Student: The target is a bacterial methylated-DNA--protein-cysteine methyltransferase, with this sequence: MIAKEELNFAVYSCQLGYLKIYYDEHLVVALTLEEHCSNQGRKTPLTDQVYQQIEEYLAGKRKTFTFAYELRGTDFAKQVWQELQKIPYGQVRSYKQIAQSLGKPNACRAVGNANTQNPLPLVFPCHRVINANGKIGGYAFGVEKKAYLLELEKLHTK

The starting design is a nanobody: QVQLVESGGGLVQAGDSLRLSCAASGRISRFANSGWFRQALGKEREFVAVIYYFGGRTYYTDSVKGRFTISRDNAKNTVYLQMNSLKPEDTAVYYCARAFLAGGLRGWRKGNPDYWGQGTQVTVSS

Computed backbone of the complex, before any changes:
């Protein structure tokens, strides 16, 4: 796996911070949010598409993403992330529920670890996974942004 | 019910300063972004400034950049617009706005905030 510092990227401002889109040729590889930006990278039609769809999502007007991506990770992590996509917009699941869905009910910690390694947040909605007691849990972009995303989706749940 | 109340408008001379305030009441998401718009007589309402909840980043329309400063006091649930070096072209009704759902700057510039104040008049004479 190529380290992120060796990938092409583009940076866009959004209300959550600086959206950094890592890509390899015509496929998105990773999405991050940063507080500061010193290098804007290089914008392409692909990264413009990603930015537009994320802006639509943050405006409550988009629930799914259609841009091209390449998912990189272990087989187990990919299984976790694919289970995340089954969580409907505006709903949540517990780490235990995800582990149970994979047929590995004792794997809650491993599910949590896979969530922290999610390279494509929003596309694979790890923000929709919370603790069984209802507490929000951790998130790659921080707990406040997780709370924001959950509130956004709740407000737009039909 | 969310209410946004602007204050601090008035009649001033070119070159003067004014500070507008906007107090919010009611249940509004703590993640809401805060902004100001203005509408001059006979013109469409236009974006002036926004301050984002995350990171406190600010953006301004070009005509006010360097002269106007948006800020907020979260404890008072109040947003401010410091307007320095006022020009007759700044004459307008100024509206504060709050938006959870505006989506980045593009959505905000399209005038899609969730909540609006009633406006306060700023008149700048030459």
């Amino acid at each position: 796996m190529i380290a992120k510092e060796e990938l092409n990227f583009a940076v866009y401002s959004c209300q959550l911070g600086y959206l950094k889109i890592y890509y390899d040729e015509h496929l998105v590889v990773a999405l991050t949010l940063e507080e500061h930006c010193s290098n804007q990278g290089r914008k392409t039609p692909l990264t413009d598409q990603v930015y537009q769809q994320i802006e639509e999502y943050l405006a409550g007007k988009r629930k799914t993403f259609t841009f091209a991506y390449e998912l990189r990770g272990t087989d187990f992590a990919k299984q976790v992330w694919q289970e995340l996509q089954k969580i409907p917009y505006g709903q949540v699941r517990s780490y235990k529920q995800i582990a149970q869905s994979l047929g590995k009910p004792n794997a809650c910690r491993a599910v949590g670890n896979a969530n922290t390694q999610n390279p494509l947040p929003l596309v694979f909605p790890c923000h929709r996974v919370i603790n069984a007691n209802g507490k929000i849990g951790g998130y790659a972009f921080g707990v406040e942004k997780k709370a924001y995303l959950l509130e956004l989706e709740k407000l737009h749940t039909k | 019910q969310v209410q946004l109340v602007e204050s601090g408008g008035g009649l001033v001379q070119a070159g003067d300063s004014l500070r507008l305030s906007c107090a919010a009441s009611g249940r509004i998401s703590r993640f809401a972004n805060s902004g100001w718009f203005r509408q001059a007589l006979g013109k469409e309402r236009e974006f002036v400034a926004v301050i984002y909840y995350f990171g406190g980043r600010t953006y301004y329309t070009d005509s006010v950049k360097g002269r106007f400063t948006i800020s907020r006091d979260n404890a008072k649930n109040t947003v401010y617009l410091q307007m320095n070096s006022l020009k007759p072209e700044d004459t307008a009704v100024y509206y504060c706005a709050r938006a959870f759902l505006a989506g980045g700057l593009r959505g905000w510039r399209k005038g899609n905030p969730d909540y609006w104040g009633q406006g306060t008049q700023v008149t700048v004479s030459s």

How does it sit on the target?

Tutor: All three binding loops take part. Numbering each chain sequentially, without an antibody scheme, CDR1's Arg30 forms a salt bridge with target Glu144, while Phe31 lies against target Ala147 and Tyr148. CDR2 covers target Ser13 to Tyr18, and CDR3's Phe100 rests on the target helix around Tyr148. The structures and binding effects here are computed rather than measured, so they may be mistaken.

Student: What does Tyr52→Arg do in CDR2?

Tutor: It gives a predicted loss. Tyr52 lies against target Gln15, whereas the mutant cannot be placed reliably. A flat ring may suit that spot better than a flexible, charged chain. The starting design remains the current lead.

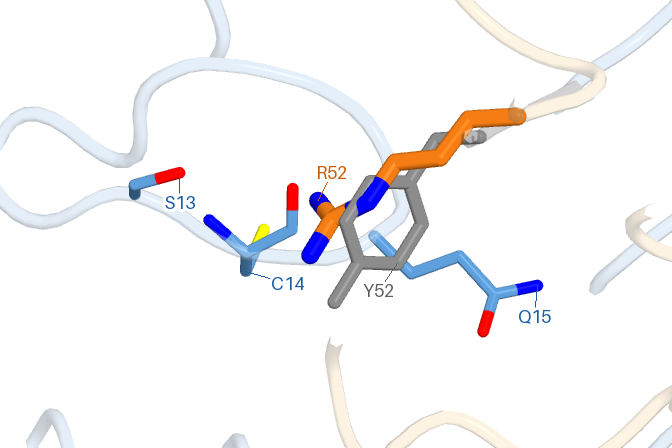
Tyr52→Arg near target Ser13, Cys14 and Gln15, with the old side chain gray, the new one orange and target residues blue. Dashes in these pictures mark polar contacts in a single prediction; a bond that most other predictions lack is treated as absent in the text.

Student: And Leu101→Ser in CDR3?

Tutor: Predicted binding is much stronger, and this becomes the current lead. Leucine touched target His156, while serine sits against target Ala59. A small polar side chain may fit more easily between these helical stretches.

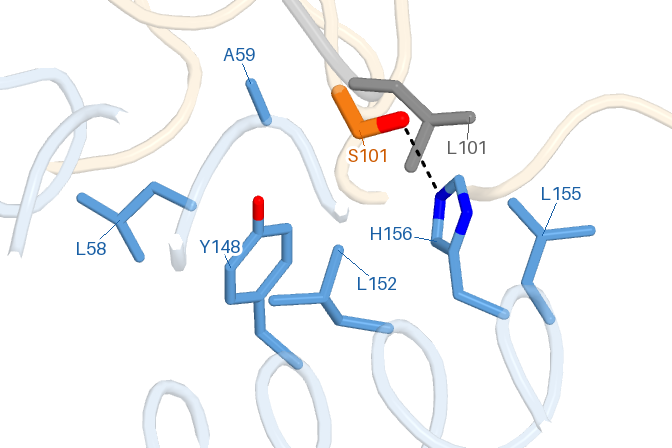
Leu101→Ser among target Ala59, Leu152 and His156.

Student: What about Asn33→Asp in CDR1 together with Ser101→Ile?

Tutor: The pair is expected to reduce affinity and is dropped. Asn33's hydrogen bond to target Gln15 dwindles to a glancing contact, and residue 101 leaves target Ala59 for Leu152 and His156. This mutant alone cannot tell us which change is responsible.

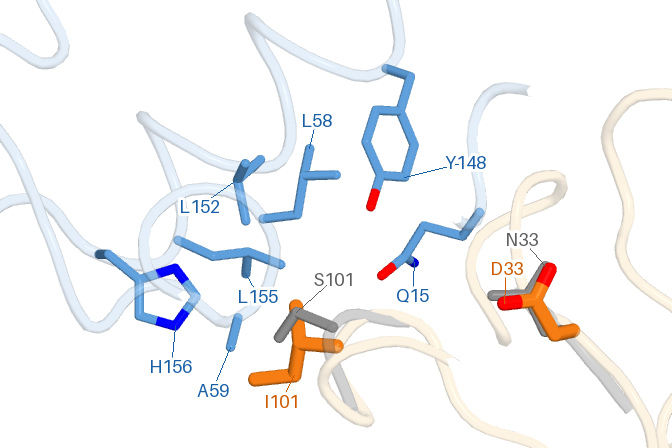
Asn33→Asp and Ser101→Ile with target Gln15, Ala59, Leu152 and His156.

Student: How does Tyr53→Arg in CDR2 fare?

Tutor: It is predicted to bind more weakly, so tyrosine stays. Tyr53 both leans on target Glu144 and hydrogen-bonds to it. Arginine makes a salt bridge there, but binder Arg30 and Phe31 lose their contacts with that glutamate. At target Glu151, a salt bridge from Arg27 replaces Ser29's hydrogen bond. The new arginine may simply compete with Arg30.

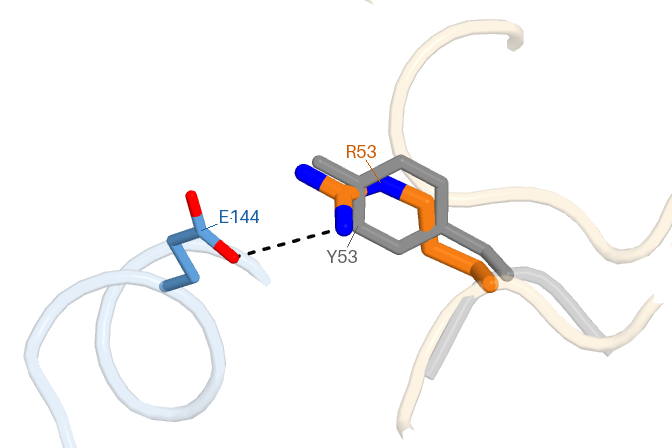
Tyr53→Arg beside target Glu144.

Student: What does Asn33→Asp do alone?

Tutor: It brings a predicted gain and joins Ser101 in the current lead. Aspartate only grazes target Gln15, where asparagine made a hydrogen bond, so the local contacts don't explain it. A new salt bridge from binder Arg106 to target Glu55 may contribute. This also points to Ile101 as the liability in the earlier pair.

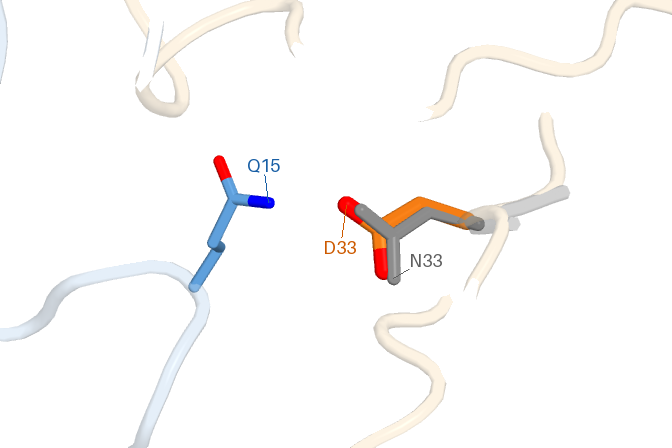
Asn33→Asp beside target Gln15.

Student: And Arg106→Ser in CDR3?

Tutor: Predicted binding is about the same, and the current lead keeps arginine. The salt bridge to target Glu55 becomes a hydrogen bond, suggesting that a neutral polar partner suffices there.

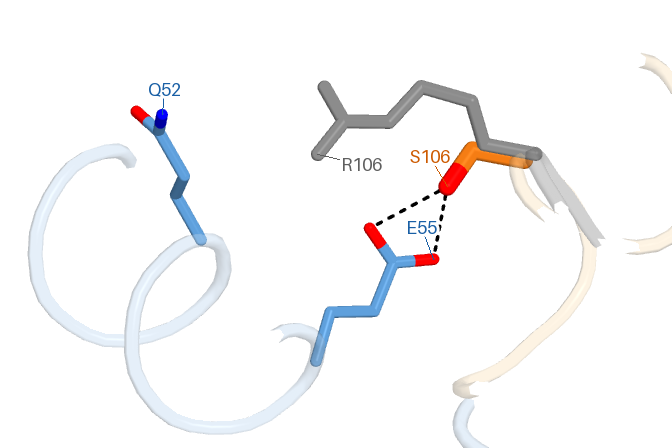
Arg106→Ser near target Gln52 and Glu55.

Student: What about Gly103→Thr in that loop?

Tutor: That is a predicted loss, so glycine stays. Its backbone hydrogen-bonds to target Gln15. Threonine instead bonds to target Glu55 and presses against it, Leu58 and Ala59. Those contacts apparently don't repay leaving Gln15.

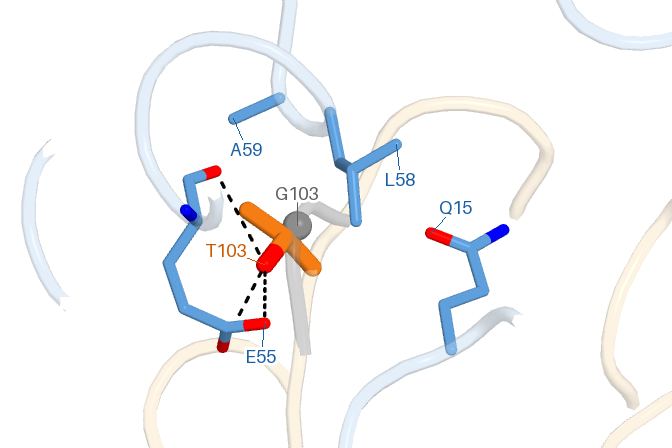
Gly103→Thr with target Gln15, Glu55, Leu58 and Ala59.

Student: Suppose CDR2 takes both Tyr52→Arg and Phe54→Asn?

Tutor: Predicted binding is much weaker, and neither is kept. Tyr52 rested on target Gln15, and Phe54 nestled among target Leu16, Glu144, Lys145 and Tyr148. Replacing both rings plausibly removes important packing, but the mutant has no trustworthy placement from which to read new contacts.

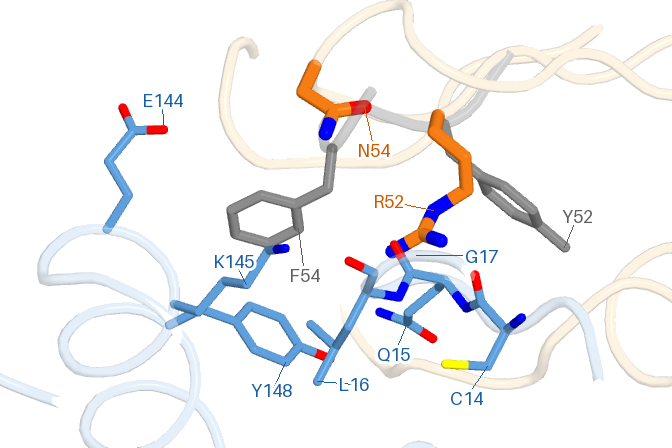
Tyr52→Arg and Phe54→Asn overlaid on the earlier design's pose, near target Gln15, Leu16, Glu144 and Tyr148.

Student: How about Ala32→Ser in CDR1 with Tyr59→Glu in CDR2?

Tutor: Together they are expected to enhance affinity, and both enter the current lead. Residue 32 makes no lasting target contact in either form, and Glu59 hydrogen-bonds to target Ser13 just as tyrosine did. Binder Asp33 now settles against target Gln15, which may help, but neither change can be credited separately.

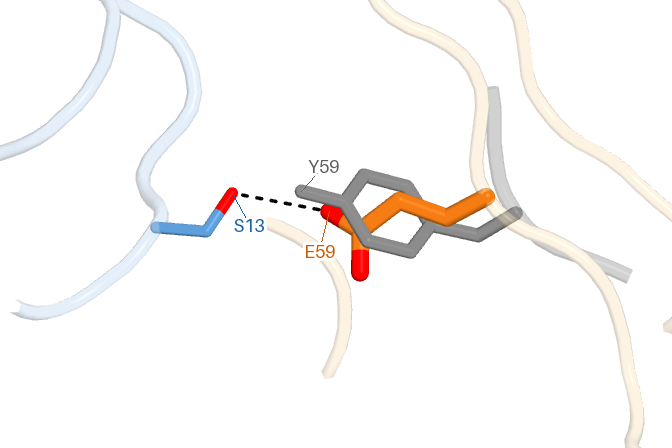
Tyr59→Glu beside target Ser13.

Student: What does Ser101→Ile do on this background?

Tutor: It causes a large predicted loss, so serine stays. In the current lead, Ser101 touches target Ala59 and hydrogen-bonds to His156. Isoleucine, lacking a hydroxyl, merely rests on His156. Binder Asp33 also loses its packing against target Gln15, and a new backbone bond from Gly104 to that glutamine seems insufficient compensation.

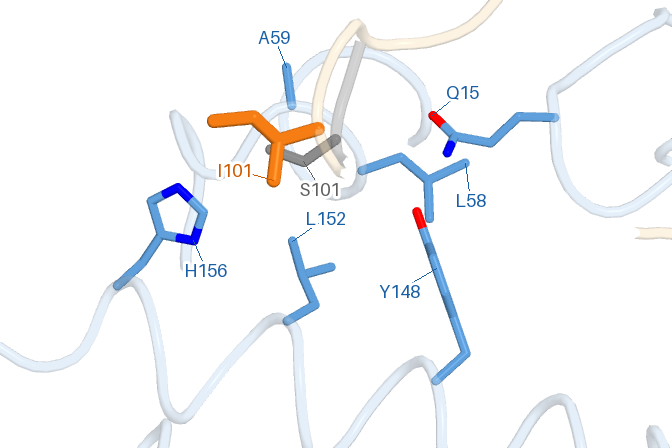
Ser101→Ile with target Gln15, Ala59 and His156.

Student: And Phe54→Val?

Tutor: This mutant is predicted to bind much more weakly and is set aside. Valine still reaches target Leu16, Lys145 and Tyr148, but not Glu144. Binder Arg30 and Phe31 lose Glu144 too, and Asp33 loses its hydrogen bond to target Gln15. Despite new contacts from binder Phe31 and Gly104, the smaller side chain seems to unsettle its neighbors.

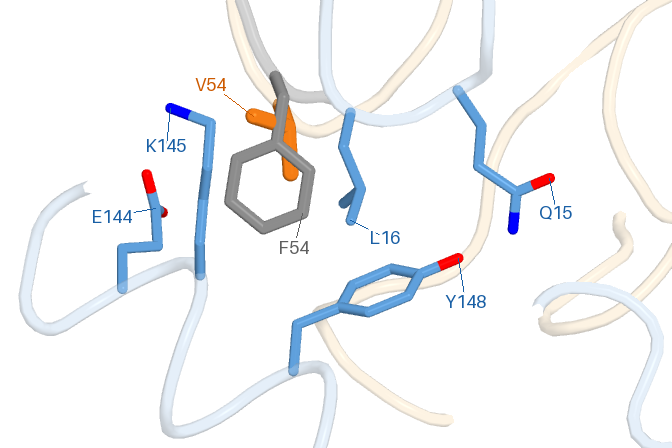
Phe54→Val among target Leu16, Glu144, Lys145 and Tyr148.

Student: What about Phe54→Ile?

Tutor: Predicted binding is weaker, so phenylalanine stays. Isoleucine touches the same target residues as the ring, perhaps explaining why it costs less than valine. Yet binder Phe31 shifts from target Glu144 to Glu151, and Asp33 lets go of target Gln15, although binder Arg57 and Gly104 gain hydrogen bonds. Shape probably matters here alongside hydrophobicity.

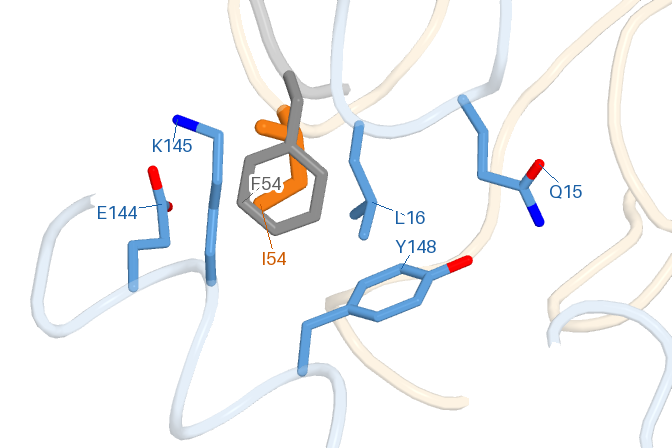
Phe54→Ile among target Leu16, Glu144, Lys145 and Tyr148.

Student: How does Gly103→His fare?

Tutor: It is expected to reduce affinity sharply and is not kept. Glycine's backbone hydrogen bonds to target Gln15 vanish, histidine only brushes target Glu55, and binder Glu59 loses its bond to target Ser13. As with threonine, a side chain may keep the loop from approaching Gln15.

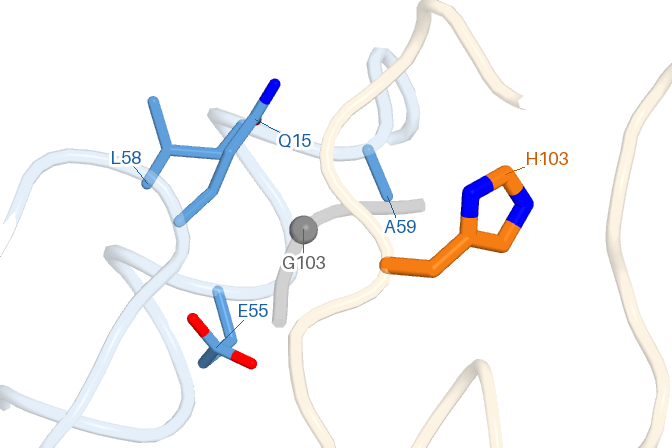
Gly103→His near target Gln15 and Glu55.

Student: And Ser101→Tyr?

Tutor: The predicted loss is large, and serine stays. Tyrosine gives up the bond to target His156, instead hydrogen-bonding to target Glu55 and lying against Gln15, Leu58 and Ala59. Meanwhile, Gln15 loses packing from binder Asp33 and a backbone bond from Gly103. The bulky ring may crowd that network.

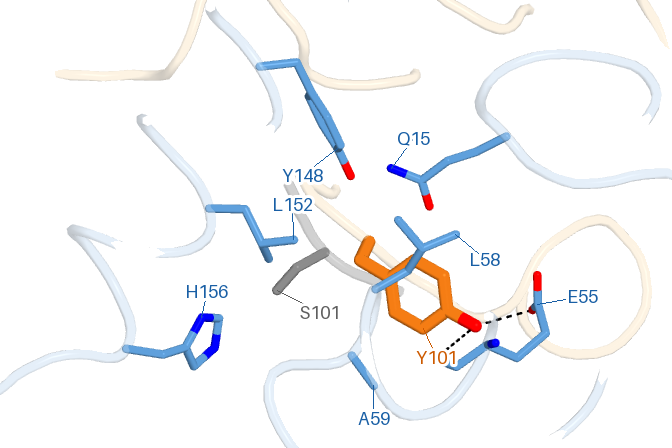
Ser101→Tyr with target Gln15, Glu55, Ala59 and His156.

Student: What happens when Phe54→Val and Ser101→Tyr are combined?

Tutor: The mutant is predicted to bind far more weakly, leaving the current lead unchanged. Phe54's packing around target Tyr148 and Ser101's bond to target His156 give way to an arrangement too uncertain to interpret. Each change was costly alone, and neither appears to rescue the other.

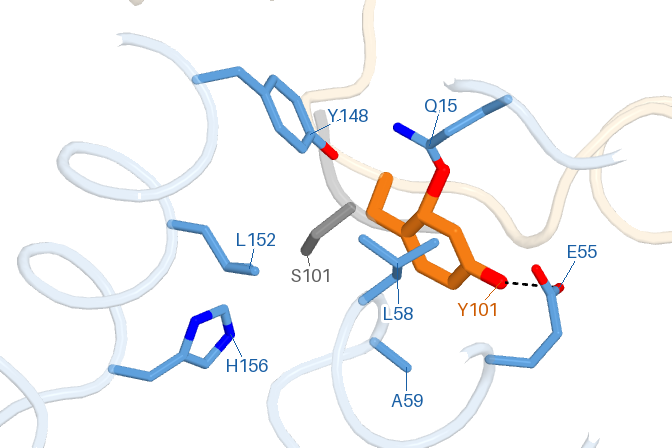
Ser101→Tyr in the double mutant, with target Gln15, Glu55, Ala59 and His156.

Student: What about Asp33→Tyr in CDR1 with Ala102→Ser in CDR3?

Tutor: Predicted binding is much weaker, and both are dropped. Asp33 lay against target Gln15 and hydrogen-bonded to it, while Ala102 only skimmed target Gln15 and Ala59. Tyrosine might crowd the glutamine, but with paired changes and no dependable structure, the cause stays open.

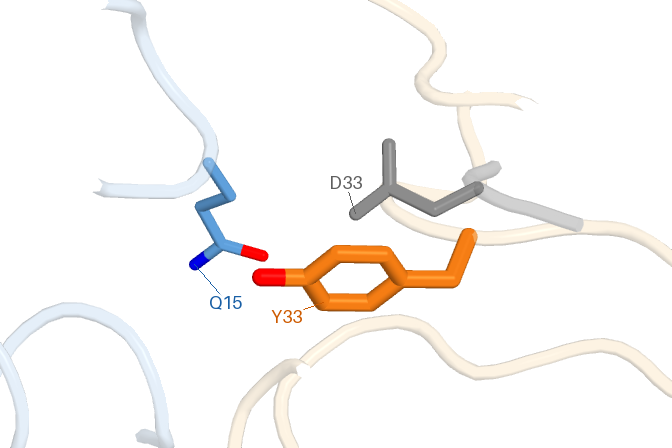
Asp33→Tyr beside target Gln15.

Student: Which design comes out best overall?

Tutor: The current lead, carrying Ala32→Ser, Asn33→Asp, Tyr59→Glu and Leu101→Ser. It is predicted to bind much more tightly than the start, with a confidently modelled interface. Its sequence is: QVQLVESGGGLVQAGDSLRLSCAASGRISRFSDSGWFRQALGKEREFVAVIYYFGGRTEYTDSVKGRFTISRDNAKNTVYLQMNSLKPEDTAVYYCARAFSAGGLRGWRKGNPDYWGQGTQVTVSS

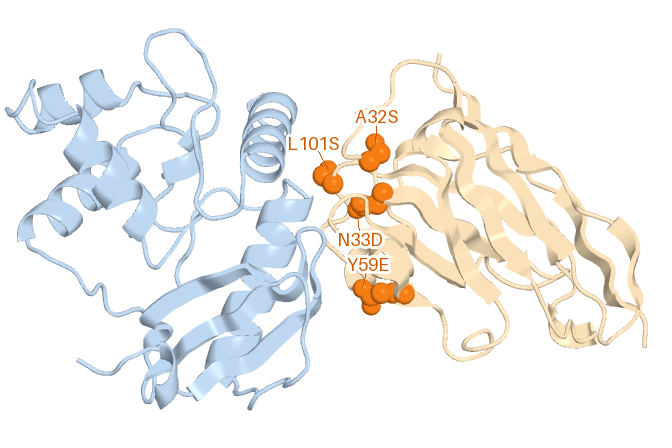
The whole final complex, with the target pale blue, the binder pale orange and side chains that differ from the start as orange spheres.

Student: So what does this target want from a binder?

Tutor: The predictions favor an aromatic ring at binder position 54, between target Leu16 and the helix bearing Glu144 and Tyr148, with Tyr53 and Arg30 holding Glu144. Binder Phe31 and Phe100 also cover that helix, and Arg57 grips the stretch around target Ser13, though no mutant tests those three or Arg30.

Around target Gln15, they favor binder Tyr52, a compact aspartate at 33 and glycine at 103, whose backbone does the bonding. Position 101 does best with small, polar serine between target Ala59 and His156. Glu59, favored together with Ser32, supplies a hydrogen bond to target Ser13, while 106 accepts arginine or serine opposite target Glu55.

They argue against bulk at 101, side chains at 103, smaller replacements for Phe54, and arginine at 52 or 53. Added contacts tend not to improve predicted binding when they disturb those already surrounding target Gln15 and Glu144.